# Interface edits in a minibinder against 4-carboxymuconolactone decarboxylase

Target, bacterial 4-carboxymuconolactone decarboxylase: MDEKQRYAEGMQVRRAVLGDAHVDRSLENLTPFNEEFQEMITRHAWGDIWTRPGLPRHTRSLITISMLIGMNHAEELKMHLKAARNNGVTRDEIKELLMHSAIYCGIPAANAAFHLAASVWDEIGVESL

Starting minibinder, 89 residues: SEEDRRIRERFEDVLREFLKRYLRRQKRLGKPAPVELSVLYEDLKQAFRAGDFDEAERVLREIAAKYGKASPESQEAVRELFELIGRRR

Folding the sequences together gives this model.
Amino acid sequence: MDEKQRYAEGMQVRRAVLGDAHVDRSLENLTPFNEEFQEMITRHAWGDIWTRPGLPRHTRSLITISMLIGMNHAEELKMHLKAARNNGVTRDEIKELLMHSAIYCGIPAANAAFHLAASVWDEIGVESL
Amino acid sequence: SEEDRRIRERFEDVLREFLKRYLRRQKRLGKPAPVELSVLYEDLKQAFRAGDFDEAERVLREIAAKYGKASPESQEAVRELFELIGRRR
Repeated sequence: MDEKQRYAEGMQVRRAVLGDAHVDRSLENLTPFNEEFQEMITRHAWGDIWTRPGLPRHTRSLITISMLIGMNHAEELKMHLKAARNNGVTRDEIKELLMHSAIYCGIPAANAAFHLAASVWDEIGVESL
Repeated sequence: SEEDRRIRERFEDVLREFLKRYLRRQKRLGKPAPVELSVLYEDLKQAFRAGDFDEAERVLREIAAKYGKASPESQEAVRELFELIGRRR
């Protein structure tokens, strides 16, 4: 019962944060190998954590991006950089985050993140930003 | 049993293809998949895994009514899913 509601709320938040096209692609790519993992993500990342009222989606997006820079997870970082505007995060705020990350993640990681952010913005176009 | 495992795997394969087919349809129409379909998909999968075949049938009837008429392939998938529930009863 709570599990049904957690999944439903998780799917709604997942679409709001990552965008409908991204989520539809993830569902199109389901296989017997990855399906239970995708189910767990929807319930626990999106249904349990991203729905918590203690921090807004904007703040959670900034935290997630910062952790991904520090952990050197480029593909996930790219995904969350694409999603940032859906969460109300601006280009100026991303710049400030990247400047901040140079101190705590190191100059090479911050430099790579600057290049990736620029690449993302080129990919999704001016109208999206 | 081994037979039960094979039936479960087939059920989930057929159900997953039903979902993917509907997603492709929505993409052609420029629309996202309804959140309700994703929820019903999950509910059906969990009911079948739990051996709650009355619940599985109930959820499948709702899927069939709302989403199962999209194509001949969708109708065929729904028919097979009902048959597989019946084989497990």

The target site was mostly helical and rich in acidic residues. Binder helix 1 lay against target L27, E28 and the L30–P32 loop. Binder helix 2 ran across target K4, Y7, A8 and M11 and reached an acidic patch of E35, E36 and E39, next to R43.

All structures and binding outcomes here were predicted, and none was measured. Each design was made from the best one so far, the incumbent, and compared with it.

## 1. R49->K

Introduced into binder helix 2, R49->K was predicted to be neutral for binding. The arginine had formed salt bridges with target E36 and E39, whereas lysine reached only E36. The bridge to E39 therefore appeared dispensable. The starting design remained the incumbent.

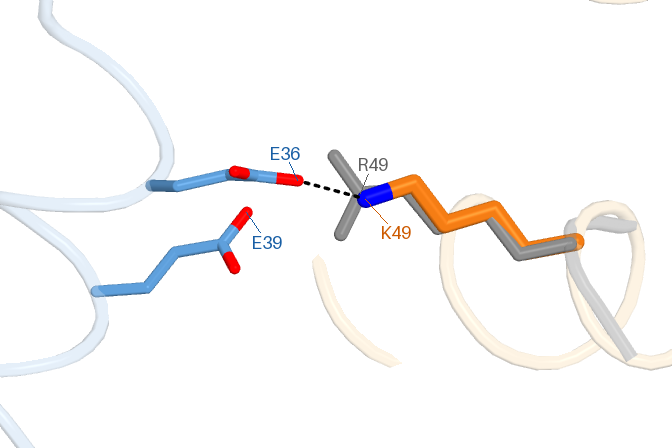
R49->K is shown with the old side chain in gray, the new one in orange, and target E36 and E39 in blue. These views use one predicted model apiece and draw its polar contacts as dashes; the text counts only contacts that most of the models share.

## 2. K45->A

K45->A rendered the modelled binder less sticky toward the target. The helix 2 lysine had rested against target E35 and paired its charge with E35 and E39. Alanine made no lasting contact, and binder Q46 lost its hydrogen bond to target E39. A methyl group was probably too short to cover this patch.

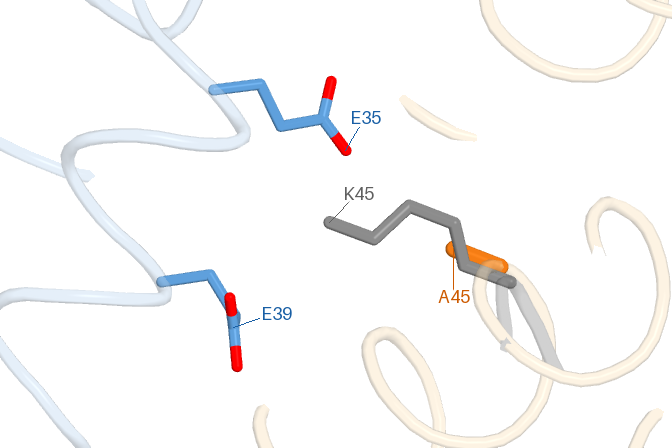
K45->A is shown with target E35 and E39.

## 3. E42->K

E42->K was predicted to be affinity-reducing. The helix 2 glutamate had touched target Y7 and E39 and formed a salt bridge with R43. Lysine kept only Y7, and binder Q46 and R49 lost their links to target E39. A positive charge near target R43 was a plausible cause.

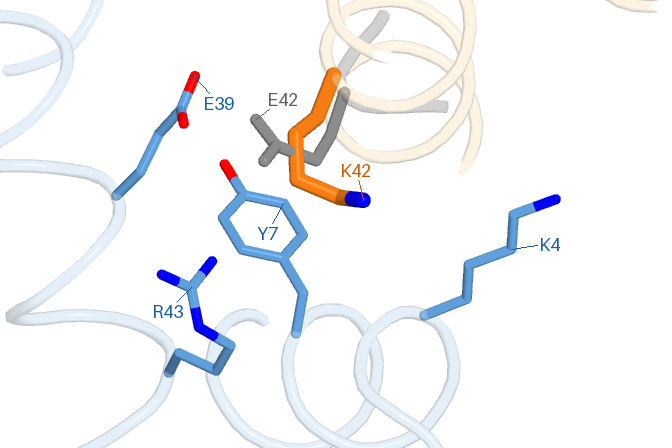
E42->K is shown with target K4, Y7, E39 and R43.

## 4. E55->N

In models of the complex, the E55->N variant bound about as favorably as the incumbent. The helix 3 glutamate had paired with target K4, while asparagine had no stable partner on the target. That salt bridge apparently added little, as is common where water competes for the charges.

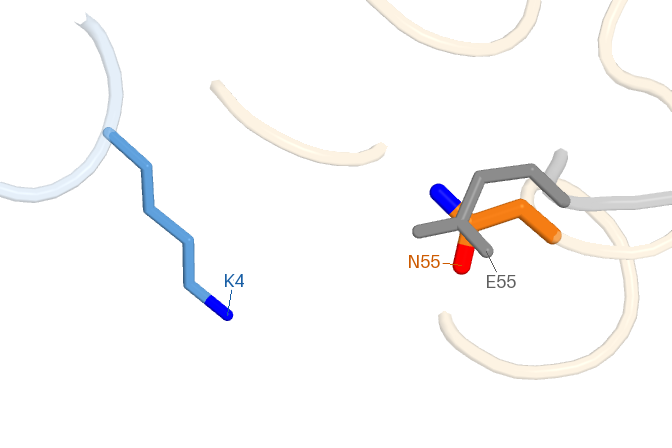
E55->N is shown with target K4.

## 5. R49->N

For predicted binding, R49->N was neutral. The short amide gave up the salt bridges to target E36 and E39. Elsewhere, binder V35 met target R15, while binder K20, P32 and S38 lost their packing against target L30, D20 and M11, respectively. Together with design 1, this suggested that position 49 was tolerant.

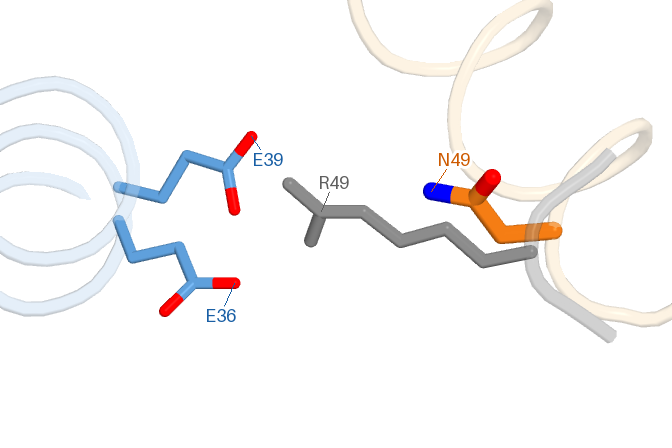
R49->N is shown with target E36 and E39.

## 6. L19->A

The computed outcome for L19->A, relative to the incumbent, was a large loss. This helix 1 leucine had only grazed target L30, yet the variant could not be placed reliably on the target. Direct contacts did not explain the result. Leucine may have supported the binder's own fold.

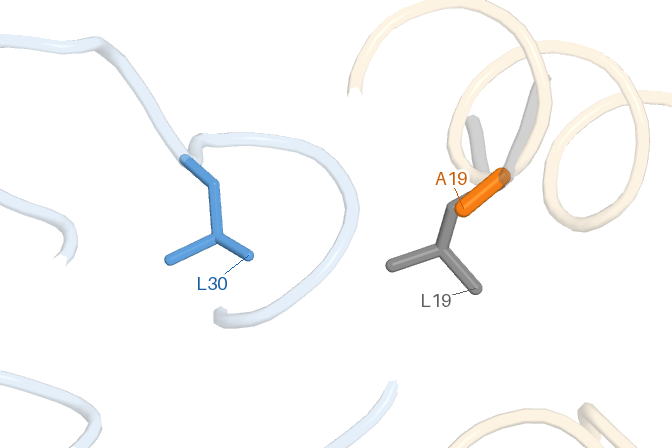
L19->A is shown with target L30.

## 7. K45->H

Introduced into helix 2, K45->H was a setback for predicted binding. Histidine still lay against target E35 and hydrogen-bonded to E39, but lysine's salt bridges were gone, as was the bridge from binder R49 to target E39. A rigid, mostly uncharged ring seemed a poor substitute for a flexible aliphatic chain.

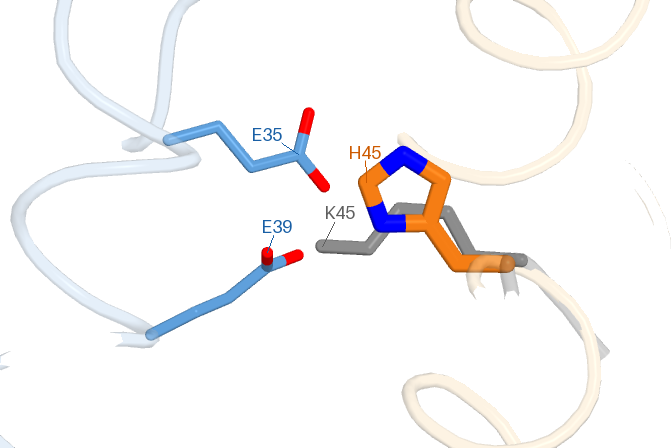
K45->H is shown with target E35 and E39.

## 8. D13->L

D13->L left the modelled binder about as sticky toward the target as before. The helix 1 aspartate had only brushed target P32, and leucine formed no persistent contact. The position probably lay too far toward the rim for added hydrophobic surface to matter.

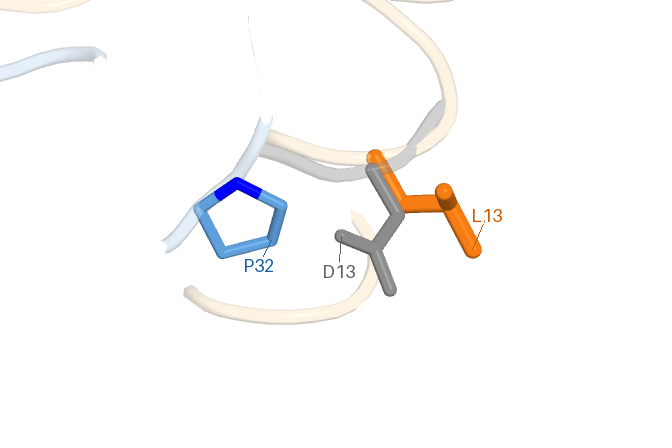
D13->L is shown with target P32.

## 9. L23->Y

L23->Y was predicted to be strongly affinity-reducing. The helix 1 leucine had nestled against target L27 and E28, and with tyrosine no dependable binding arrangement emerged. The larger ring may not have fitted this space, although its contacts could not be assessed.

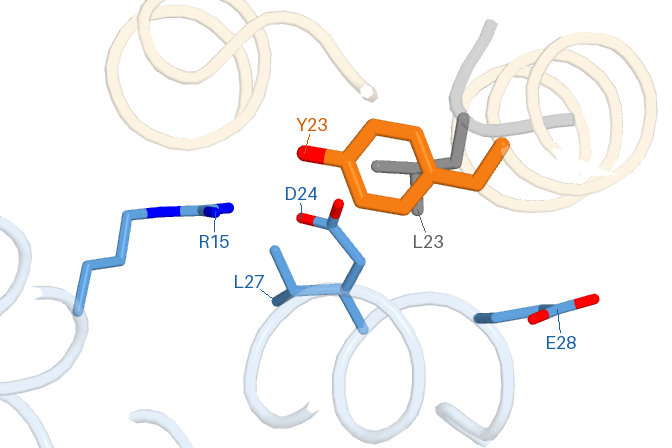
L23->Y is shown with target R15, D24, L27 and E28.

## 10. E42->L

In the modelled complex, the E42->L variant bound about as well as the incumbent. Leucine stayed against target Y7 and E39 but lost the salt bridge to R43. Links from binder Q46 and R49 to target E39, and from binder E55 to target K4, also disappeared. Nonpolar packing and relief of repulsion from E39 may have offset these losses.

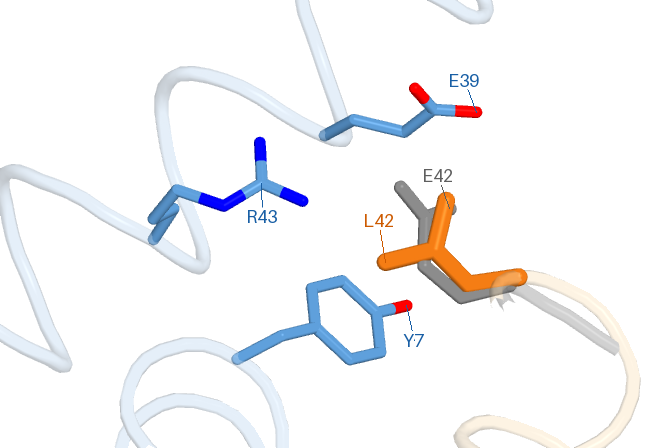
E42->L is shown with target Y7, E39 and R43.

## 11. L23->K

For predicted binding, L23->K was highly detrimental. Leucine had packed against target L27 and E28, whereas the lysine variant had no trustworthy placement, despite the acidic residues nearby. Taken with the tyrosine result, this pointed to a need for a compact, nonpolar side chain.

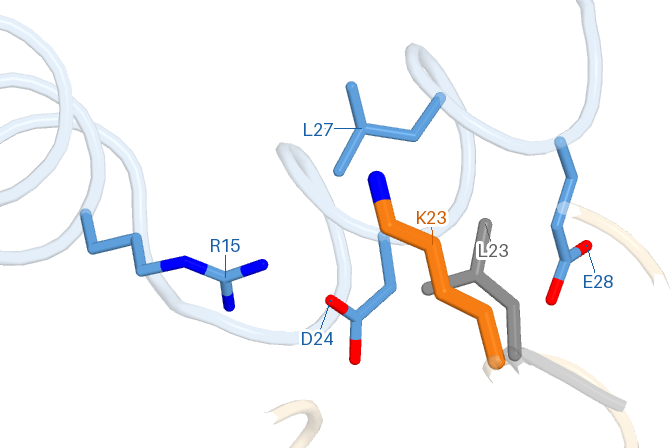
L23->K is shown laid onto the earlier design's pose, with target R15, D24, L27 and E28.

## 12. E42->Y

The predicted outcome for E42->Y, with the starting design still the incumbent, was a gain. Tyrosine lay against target Y7 and E39 and replaced the salt bridge to R43 with a hydrogen bond. Binder Q46 and R49 lost their links to target E39. In this background, the benefit may have come from keeping a polar bond to R43 without placing a negative charge beside E39. The edit was carried forward.

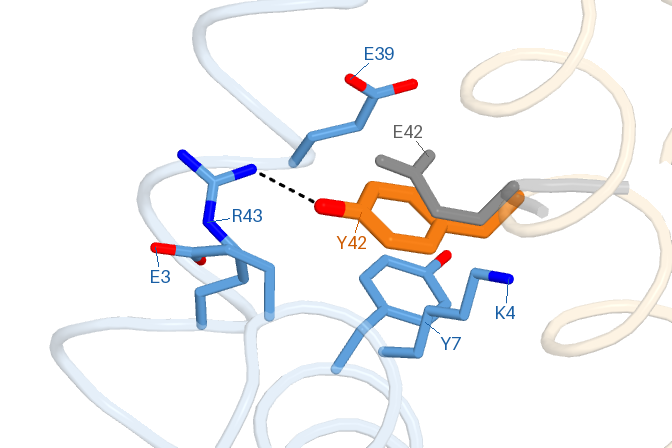
E42->Y is shown with target E3, K4, Y7, E39 and R43.

## 13. K45->L

Introduced into the new incumbent, K45->L was a neutral change for computed binding. Leucine kept the packing against target E35 without either salt bridge. Binder R49 regained its bridge to target E39, and binder E12 approached the like-charged target E35. Set beside alanine and histidine, which were tried in the earlier background, this suggested that aliphatic packing mattered more than charge. K45 was retained.

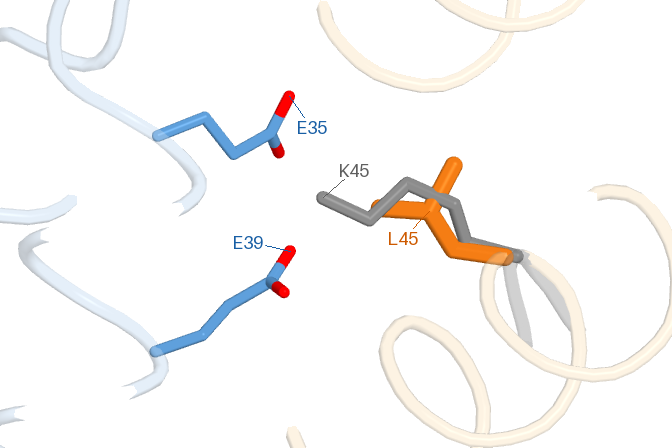
K45->L is shown with target E35 and E39.

## 14. S38->D

S38->D made the modelled binder stickier toward the target. The helix 2 aspartate preserved serine's contact with target M11 and added a salt bridge to R15, the likely source of the gain. Binder L23 also met target D24 and binder R49 paired with target E39, although binder E12 neared the negative target E35. The incumbent became S38->D + E42->Y.

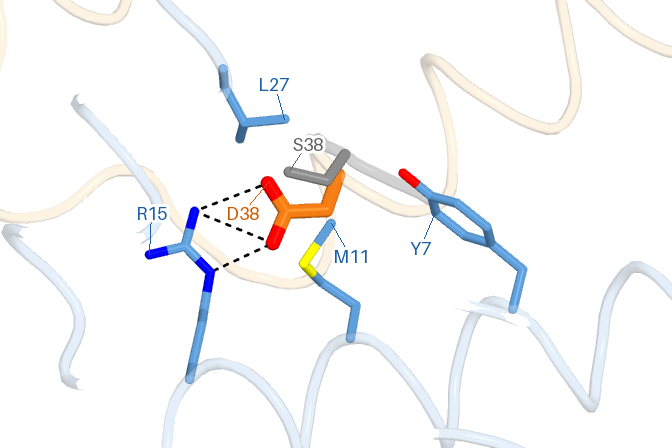
S38->D is shown with target Y7, M11, R15 and L27.

## 15. Y42->D

Y42->D was predicted to be affinity-neutral. Aspartate kept the contact with target Y7 and formed a salt bridge with R43, but traded packing against E39 for a like-charge approach. Binder K45 gained packing against target E39 and binder Q46 hydrogen-bonded to it, perhaps in compensation. An aromatic ring thus appeared unnecessary in this background, though Y42 stayed in the incumbent.

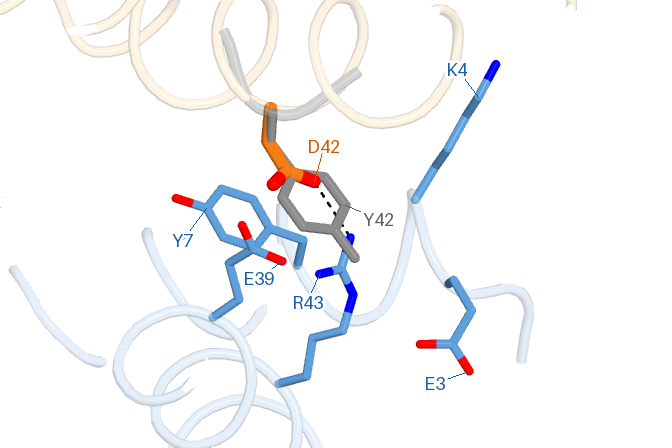
Y42->D is shown with target E3, K4, Y7, E39 and R43.

## 16. D38->E

In the computed complex, the D38->E variant bound less favorably than the incumbent. Glutamate retained the contacts with target M11 and R15 and reached L27, but also came near the negative D24. Binder L23 lost its contact with target D24, and binder D43 replaced E55 as the salt-bridge partner of target K4, which now lay near binder R58. The extra methylene probably carried the carboxylate too close to D24, and D38 was kept.

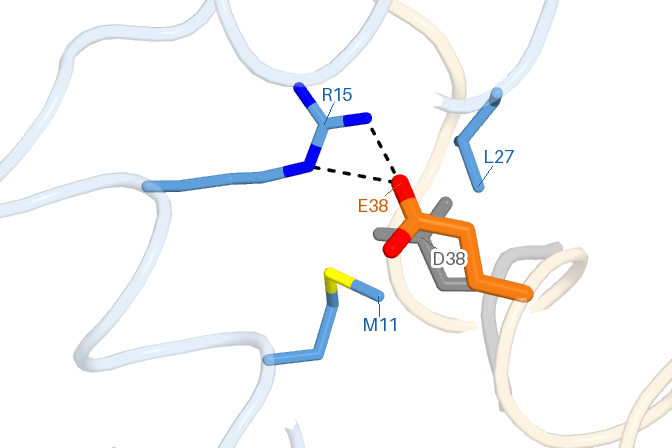
D38->E is shown with target M11, R15 and L27.

## 17. A33->G

For predicted binding, A33->G was beneficial. In the loop between binder helices 1 and 2, the alanine backbone had hydrogen-bonded to target D24. Glycine kept that bond and added a backbone bond to target R15, while binder L23 lost its contact with D24. Glycine's wider range of backbone angles may have let the loop engage both partners. The edit was carried forward.

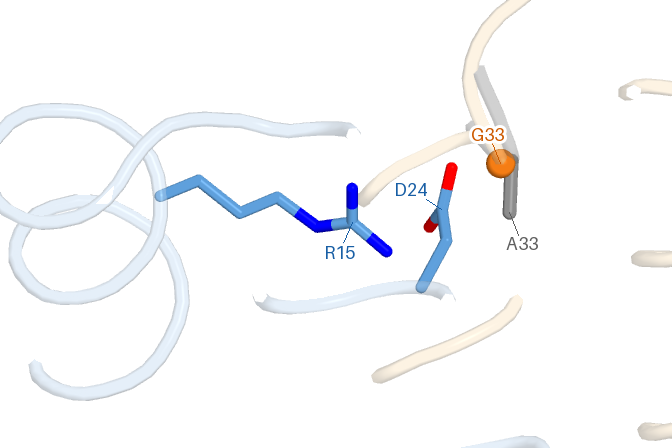
A33->G is shown with target R15 and D24.

## Final design and target preferences

The best design combined A33->G + S38->D + E42->Y. Its predicted binding was far better than that of the start, and its interface was modelled with confidence.

Final sequence: SEEDRRIRERFEDVLREFLKRYLRRQKRLGKPGPVELDVLYYDLKQAFRAGDFDEAERVLREIAAKYGKASPESQEAVRELFELIGRRR

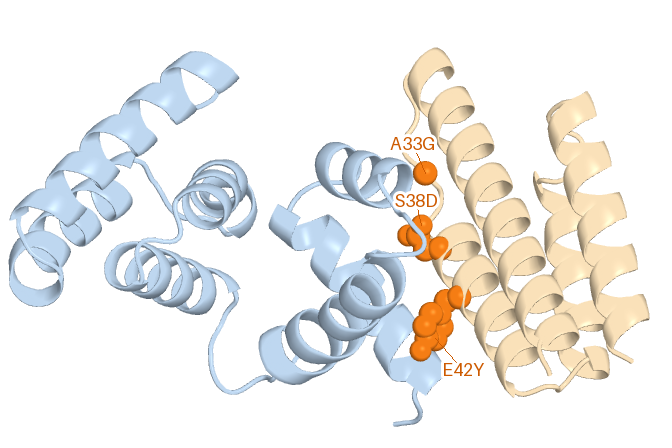
The whole final complex is shown with the target in pale blue, the binder in pale orange, and the side chains that differ from the start as orange spheres.

On binder helix 1, the predictions favored leucine at position 23, against target L27 and E28, and at position 19, possibly for structural support. In the binder loop, they favored glycine at 33, with its backbone bonded to target R15 and D24.

On binder helix 2, they favored a short acid at 38, facing target M11 and R15. Position 42 did best with a side chain that touched target Y7 and bonded to R43: tyrosine outperformed glutamate, and aspartate matched tyrosine once D38 was present. Position 45 accepted lysine or leucine against target E35. The salt bridges from binder positions 49 and 55 appeared individually optional. Binder R16, K20 and Y41 also lined the interface but were not varied.

The predictions argued most strongly against alanine at binder position 19 and tyrosine or lysine at 23. They also favored avoiding the longer glutamate in place of aspartate at 38, lysine at 42, and alanine or histidine at 45.